Interviewer: How does a binder grip a stretch of beta strands where nonpolar side chains lie right beside charged ones? That is the problem at this site on Exported protein from Alcaligenes, possibly shown here as a single domain. The binder is a nanobody, and numbering runs sequentially along each chain.

The target sequence: MGGALVPMAQAQYVGPSSQKTFTNVEQVTKNAKDDDPVALRGKLVRKVSNETYVFADETGEIQVEIDDKIFPKEPVDANTTVEIVGEMDKAIVGTSEVDVKAITIVR

The starting nanobody: QVQLQESGGGLVQTGGSLRLSCKASGRTFRVYAMAWSRQAPGKQREFVASISVIFGTAYYSGSVKGRFTVSRDNAKETVYLQMNDLKPEDSAVYYCAAAVGGSDVESLDVYDYWGRGTQVTVSS

The predicted pose of the binder on its target:
């Protein structure tokens, strides 16, 4: 029984660094690093302060920042399902949050 | 930075079907939504359908809902528009679009990149 030897030569880096998009709050909380891409589907369950909300899905809650310029013009309440896309903003001090770049009401 | 190429247009009889394709290429990593719009001669460009890239949530104008289906093949970075029960008023140039920011994916204003269009003509 010959072993196939497979030291793949440690390849040179061959492209831009891969960034995994994290798609639920638990993955973001456990694994996302600063600037990692995030896409979440859930609800804005409460407003914390200007442009800051608590987002919840079935796996947890996380703070998100949503610029007023991109916030939906239609009413959004704690029962409205949204999809958000953005980047993780890891805080050295204080609360880490998702910096939202796009938000869409799910109908 | 994002290039969009539509295909699949043509001439079809009333009641017929066509499937449009739009291939996205270039710096597509920030595209969060893709859409179809259309423009008939002498009319304003109008929203037809859109789809979110990650979760696949689809949106339709009232005039096409129930007849058209938007879908996406993530591996090919291609969005499709299946058009059934076509009517003469569906005749238009159909444009693919991609959005990298904003909020209202049913508004054409959020789309940053546009294809060159493909003609659909529905005969009586």

Designer: It has to cover the nonpolar patches while giving nearby polar groups partners in place of water. All structures and outcomes here are computed predictions, with nothing measured in a lab.

Interviewer: What happens when the nanobody's Phe55, in CDR2, goes to His?

Designer: Phe55 rests against the target's Ala39, Leu40, Arg41 and Glu83. The variant ranks far worse than the starting design, and no reliable binding pose emerges. A smaller, more polar ring probably covers that patch poorly.

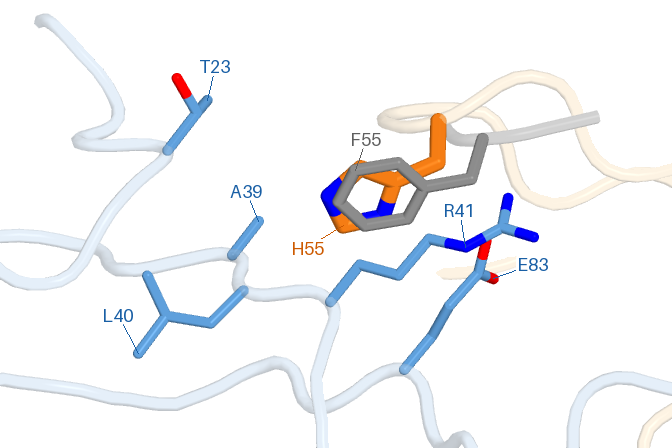
Phe55 to His near target Ala39, Leu40, Arg41 and Glu83, with the old side chain gray, the new one orange and target residues blue. Here and below, any dashes link polar atoms that lie close in one sampled model; the text goes by what most predictions agree on, which may be fewer bonds.

Interviewer: And Gly102 to Ser, in CDR3?

Designer: Gly102 hydrogen-bonds, backbone to backbone, with the target's Ile103. The calculation strongly disfavors Ser and cannot place the nanobody with confidence. Such close pairing may leave no room for a side chain, or need a backbone shape that glycine adopts most easily.

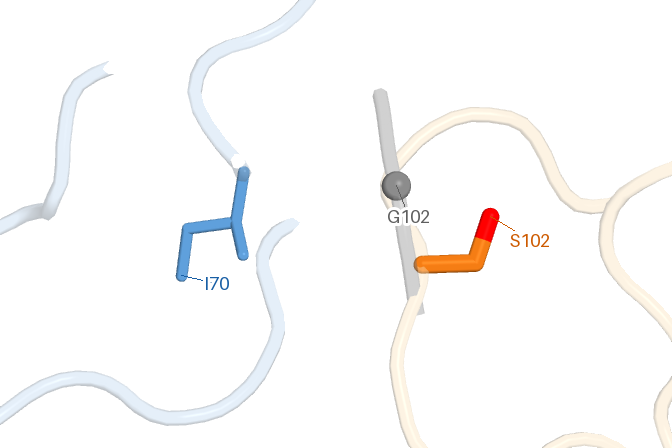
Gly102 to Ser, with target Ile70.

Interviewer: What about its neighbor, Gly101 to Phe?

Designer: Gly101 only grazes the target's Lys101 and Ala102. The ranking stays about level, so the starting design remains the current lead. The ring does lie against Lys101, but covering a flexible, charged side chain probably earns little.

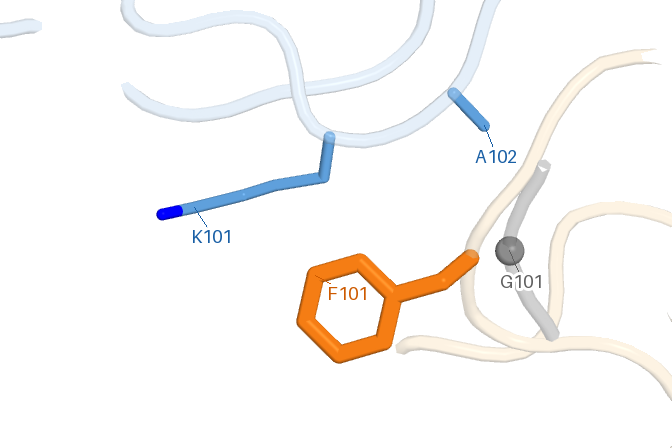
Gly101 to Phe, with target Lys101 and Ala102.

Interviewer: How does Ser103 to Asn fare, in the same loop?

Designer: Ser103 hydrogen-bonds to the backbone of target Ile70 and sits against target Pro72 and Ile103. This mutation is expected to help, and the variant becomes the current lead. Asn hydrogen-bonds to the backbones of both Ile70 and Phe71, and nestles against them and Pro72. Its longer reach and amide group seem suited to the exposed backbone where the target's short helix turns into a loop.

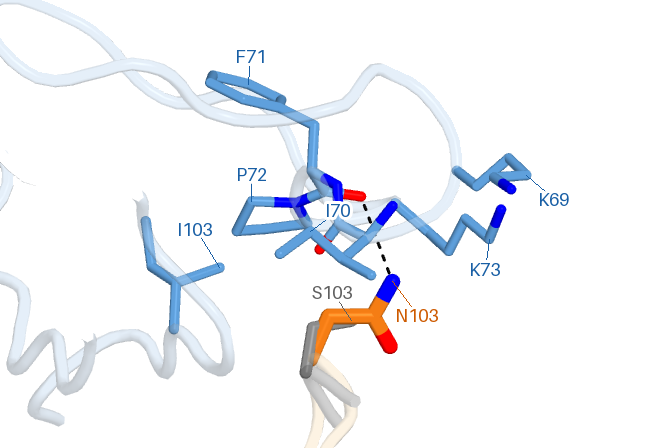
Ser103 to Asn, with target Ile70, Phe71, Pro72 and Ile103.

Interviewer: In CDR2, what does Ser52 to Arg do?

Designer: Ser52 makes a hydrogen bond to the target's Glu83. Arg ranks far worse than the current lead and yields no trustworthy pose. A positive charge beside a glutamate sounds attractive, but the long side chain probably cannot fit where serine does.

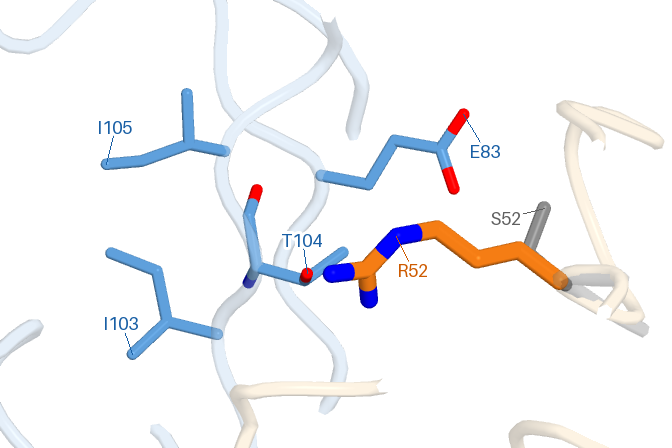
Ser52 to Arg laid onto the earlier design's pose, with target Glu83, Ile103, Thr104 and Ile105.

Interviewer: And Phe55 to Trp?

Designer: That replaces the ring lying across target Ala39, Leu40, Arg41 and Glu83. It is expected to hurt badly, and the predicted complex becomes uncertain. With His also faring poorly, aromatic character alone seems insufficient, and Trp may simply be too bulky.

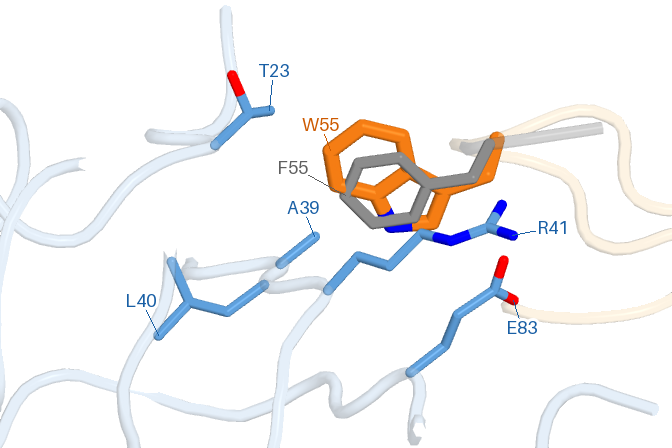
Phe55 to Trp, with target Ala39, Leu40, Arg41 and Glu83.

Interviewer: What about Ser52 to Tyr?

Designer: This alters the hydroxyl partner of target Glu83. The variant is heavily disfavored by the calculation, with no dependable pose. Tyr has a hydroxyl too, but at the far end of a rigid ring, which again suggests a lack of space.

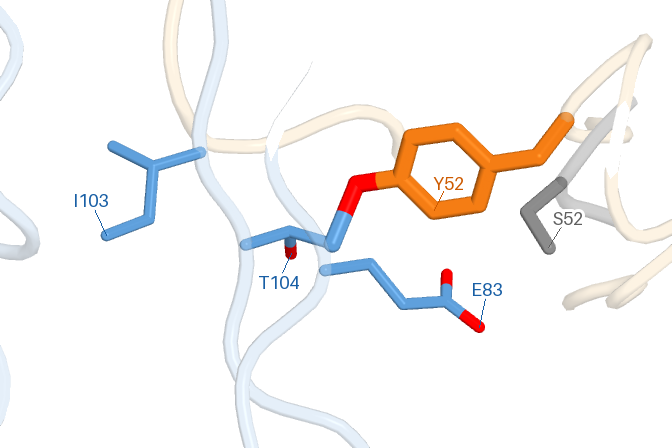
Ser52 to Tyr, with target Glu83, Ile103 and Thr104.

Interviewer: And Ser52 to Thr?

Designer: The same hydrogen bond to target Glu83 is at stake. Thr ranks better and joins Asn103 in the current lead. The bond survives, since Thr holds its hydroxyl as close to the backbone as Ser does. The contacts show no clear reason for the gain, though the added methyl might fill a small gap or steady the hydroxyl.

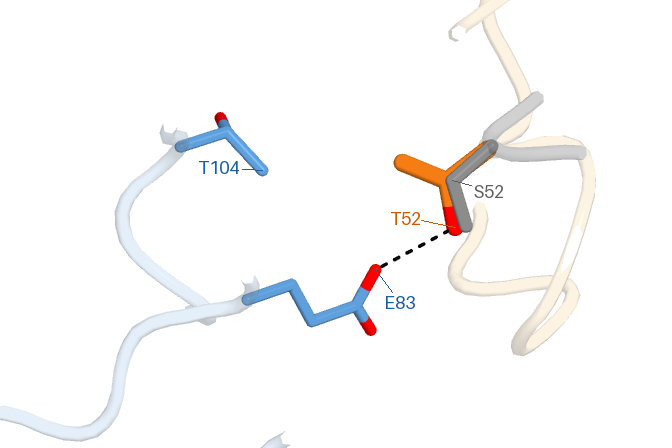
Ser52 to Thr, with target Glu83 and Thr104.

Interviewer: In CDR1, what comes of Phe29 to Met?

Designer: Phe29 has no lasting contact with the target. The calculation shows no real preference, so Phe stays. Met makes no stable contact either, and the nanobody's Asn103 stops leaning on target Phe71 at no evident cost.

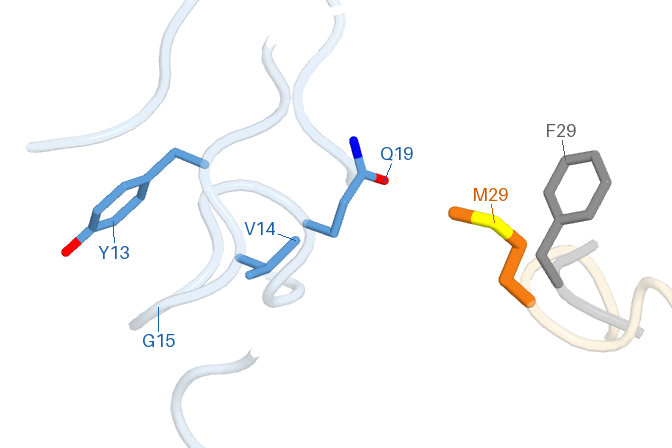
Phe29 to Met, with target Tyr13, Val14, Gly15 and Gln19.

Interviewer: How about Tyr32 to Phe, also in CDR1?

Designer: Tyr32 lies on the target's Val85 and Ala102. Removing its hydroxyl is favored by the calculation, and Phe32 is carried into the current lead. The ring now reaches target Ile103 and Thr104 as well, and the nanobody's Val105 gains a backbone hydrogen bond to Thr104. Meanwhile, the nanobody's Asn103 gives up its bond to target Ile70 and its packing against Phe71. A plain ring probably settles more closely on this largely nonpolar patch, having no hydroxyl to accommodate.

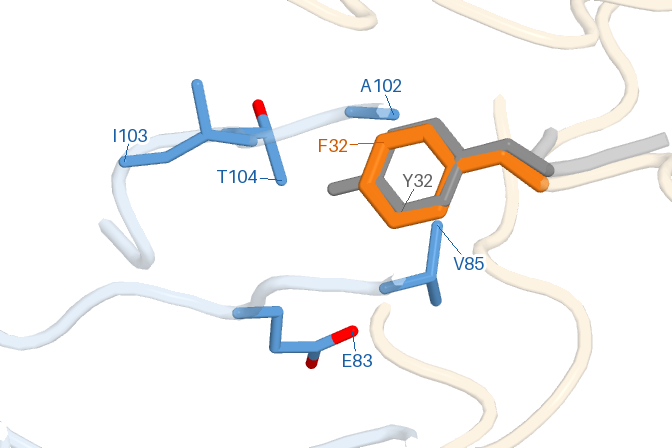
Tyr32 to Phe, with target Val85, Ala102, Ile103 and Thr104.

Interviewer: In CDR3, what does Glu106 to Tyr do?

Designer: Glu106 forms a salt bridge with the target's Arg107. The variant ranks far worse. Tyr lies against Arg107 and hydrogen-bonds to it and to target Glu74. The nanobody also gains hydrogen bonds from Gly102 and Asn103 to the backbones of target Lys101 and Ile70, respectively. These additions apparently cannot make up for the lost charge pair.

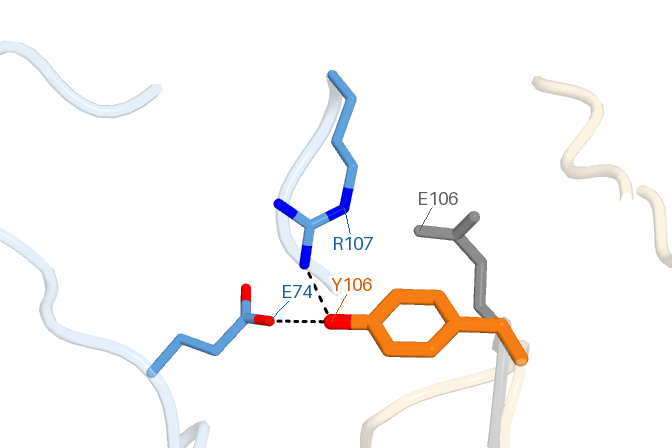
Glu106 to Tyr, with target Glu74 and Arg107.

Interviewer: And Asn103 to His?

Designer: In the current lead, Asn103 touches target Ile70 and Pro72 and hydrogen-bonds to the backbone of Phe71. His is expected to hurt. Its ring spreads over the target from Ile70 to Lys73 but makes no backbone hydrogen bond. Both Ser and Asn make one, so that bond probably matters more than broad coverage.

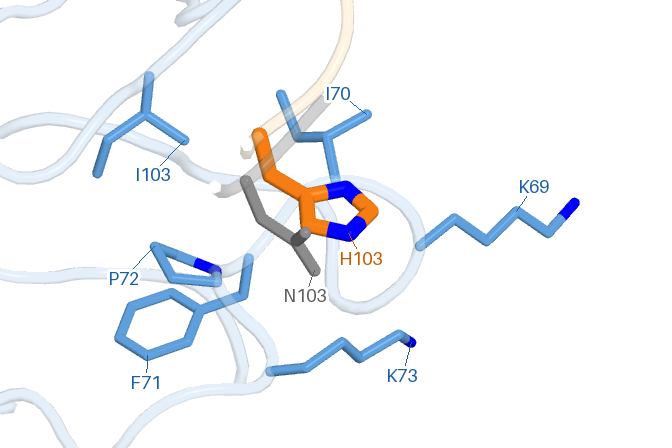
Asn103 to His, with target Ile70, Phe71, Pro72 and Lys73.

Interviewer: What about Glu106 to Asp?

Designer: This shortens the side chain paired with target Arg107, and the calculation disfavors it. The salt bridge persists, and the nanobody's Asn103 regains its bond to target Ile70. Elsewhere, a salt bridge that the current lead makes between its Arg30 and target Glu87 disappears. Perhaps the shorter acid must pull the nanobody slightly out of position to reach its partner.

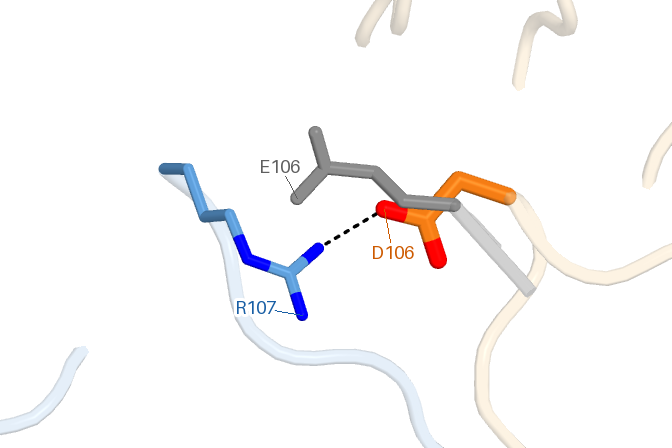
Glu106 to Asp, with target Arg107.

Interviewer: How does Phe29 to Trp compare?

Designer: Phe29 still has no regular partner on the target. The variant ranks about the same and is not kept. Trp finds no partner either. The bridge from the nanobody's Arg30 to target Glu87 vanishes here too, so its loss alone is unlikely to explain the Asp106 result.

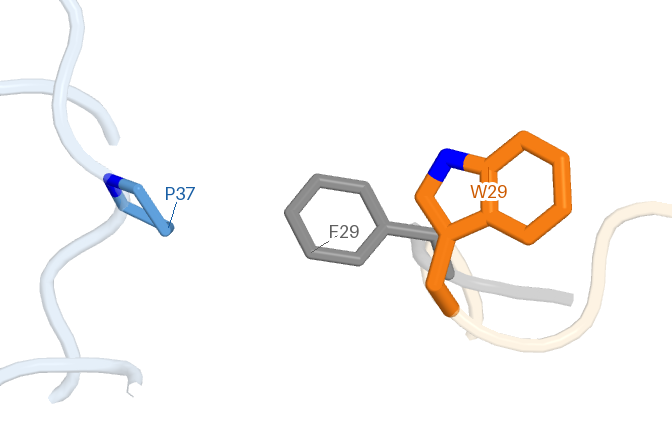
Phe29 to Trp, with target Pro37.

Interviewer: And Asp104 to Glu, in CDR3?

Designer: Asp104 sits near the target's Glu74, which carries the same charge. Glu ranks worse. It makes a backbone-to-backbone hydrogen bond with target Ile103, while the nanobody's Val105 loses its backbone bond to target Thr104. That exchange suggests the loop shifts into a less suitable alignment along the strand.

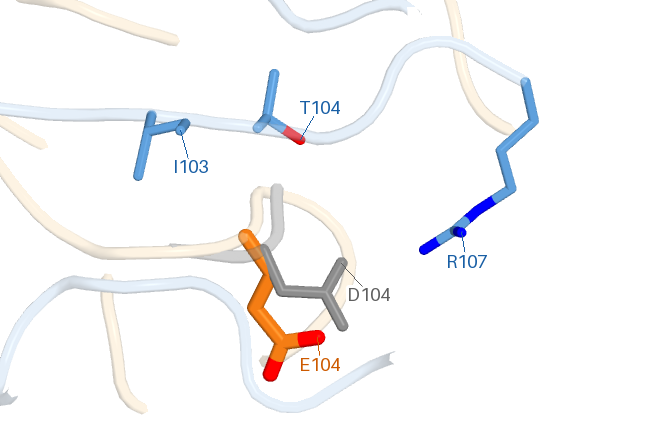
Asp104 to Glu, with target Ile103, Thr104 and Arg107.

Interviewer: What happens with Phe55 to Tyr?

Designer: Phe55 still covers target Ala39, Leu40, Arg41 and Glu83. Adding a hydroxyl is expected to hurt. Tyr keeps that packing and adds hydrogen bonds to the backbones of target Thr23 and Ala39, so the contacts do not explain the drop. Those bonds may fail to repay the cost of taking the hydroxyl out of water.

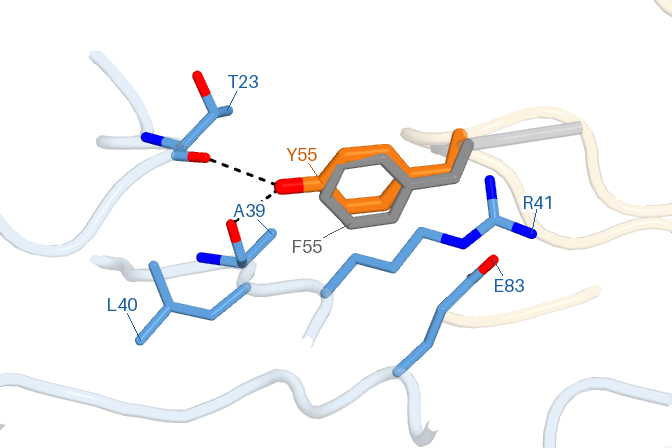
Phe55 to Tyr, with target Thr23, Ala39, Leu40, Arg41 and Glu83.

Interviewer: And Phe55 to Glu?

Designer: The ring being replaced touches both charged and nonpolar target residues. Glu is strongly disfavored by the calculation, which settles on no convincing pose. An acid could in principle pair with target Arg41, but it would also approach Glu83 and cover Ala39 and Leu40 poorly.

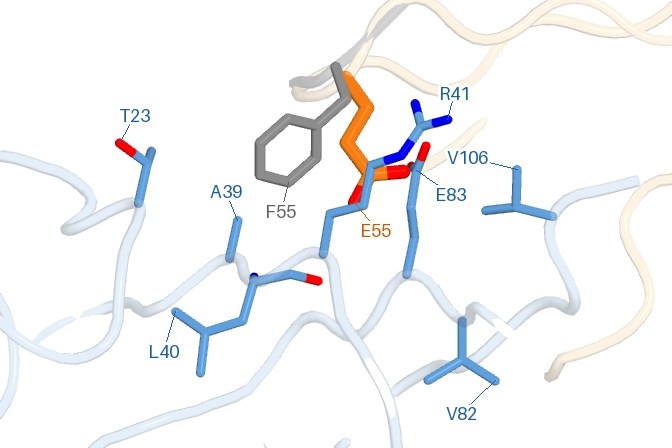
Phe55 to Glu laid onto the earlier design's pose, with target Ala39, Leu40, Arg41 and Glu83.

Interviewer: What about Phe55 to Lys?

Designer: Here a positive charge replaces the ring on that same target patch. It ranks far worse, and the nanobody's placement is again unresolved. Lys might pair with target Glu83 but would face Arg41. Since both charges fare badly, the patch seems to need a flat, nonpolar cover.

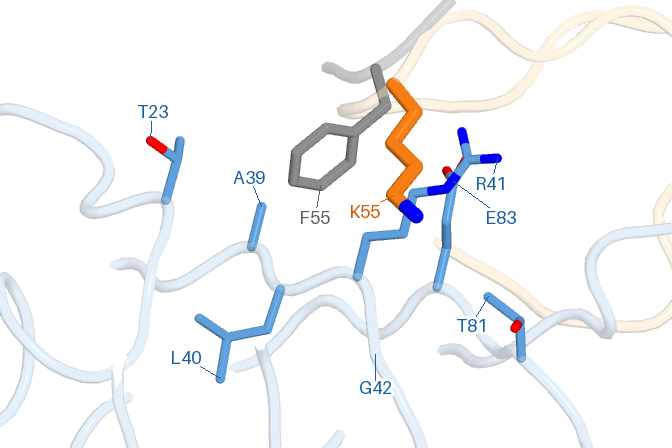
Phe55 to Lys laid onto the earlier design's pose, with target Ala39, Leu40, Arg41 and Glu83.

Interviewer: Which design comes out best overall?

Designer: The one combining Ser103 to Asn, Ser52 to Thr and Tyr32 to Phe. It ranks far better than the start, and its interface is predicted with confidence.

Its sequence: QVQLQESGGGLVQTGGSLRLSCKASGRTFRVFAMAWSRQAPGKQREFVASITVIFGTAYYSGSVKGRFTVSRDNAKETVYLQMNDLKPEDSAVYYCAAAVGGNDVESLDVYDYWGRGTQVTVSS

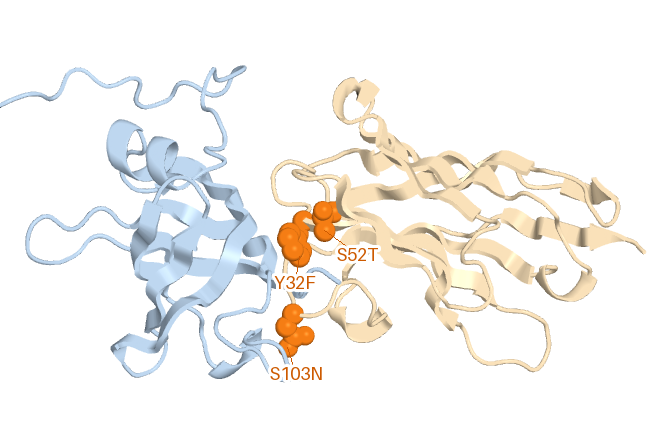
The whole final complex, with the target pale blue, the nanobody pale orange and the side chains that differ from the start as orange spheres.

Interviewer: So what does this target want from a binder?

Designer: The predictions favor plain phenyl rings at two binder positions: Phe55 over target Ala39, Leu40, Arg41 and Glu83, and Phe32 over target Val85 and Ala102 through Thr104. Target Glu83 suits a short hydroxyl side chain at binder position 52, with Thr preferred. Around these, the modelled nanobody places Ile54 on target Ala39, bonds Thr57 to target Arg41 and Glu83, and bonds Tyr59 to the backbone of target Ile105, though none of those is varied.

In CDR3, the predictions favor Gly102 pairing with the backbone of target Ile103, Asn103 bonding to the backbone of target Phe71, Asp over Glu at 104, and Glu106 reaching target Arg107.

They argue against bulk at binder position 52, a side chain at 102, a hydroxyl on the ring at 32, and charge, added polarity or a larger ring at 55. Shortening or neutralizing the acid at 106 is disfavored too, while the changes at 29 and 101 make little difference. Extra contacts alone are a poor guide here, and the calculation tends to reward small changes that refine an existing fit.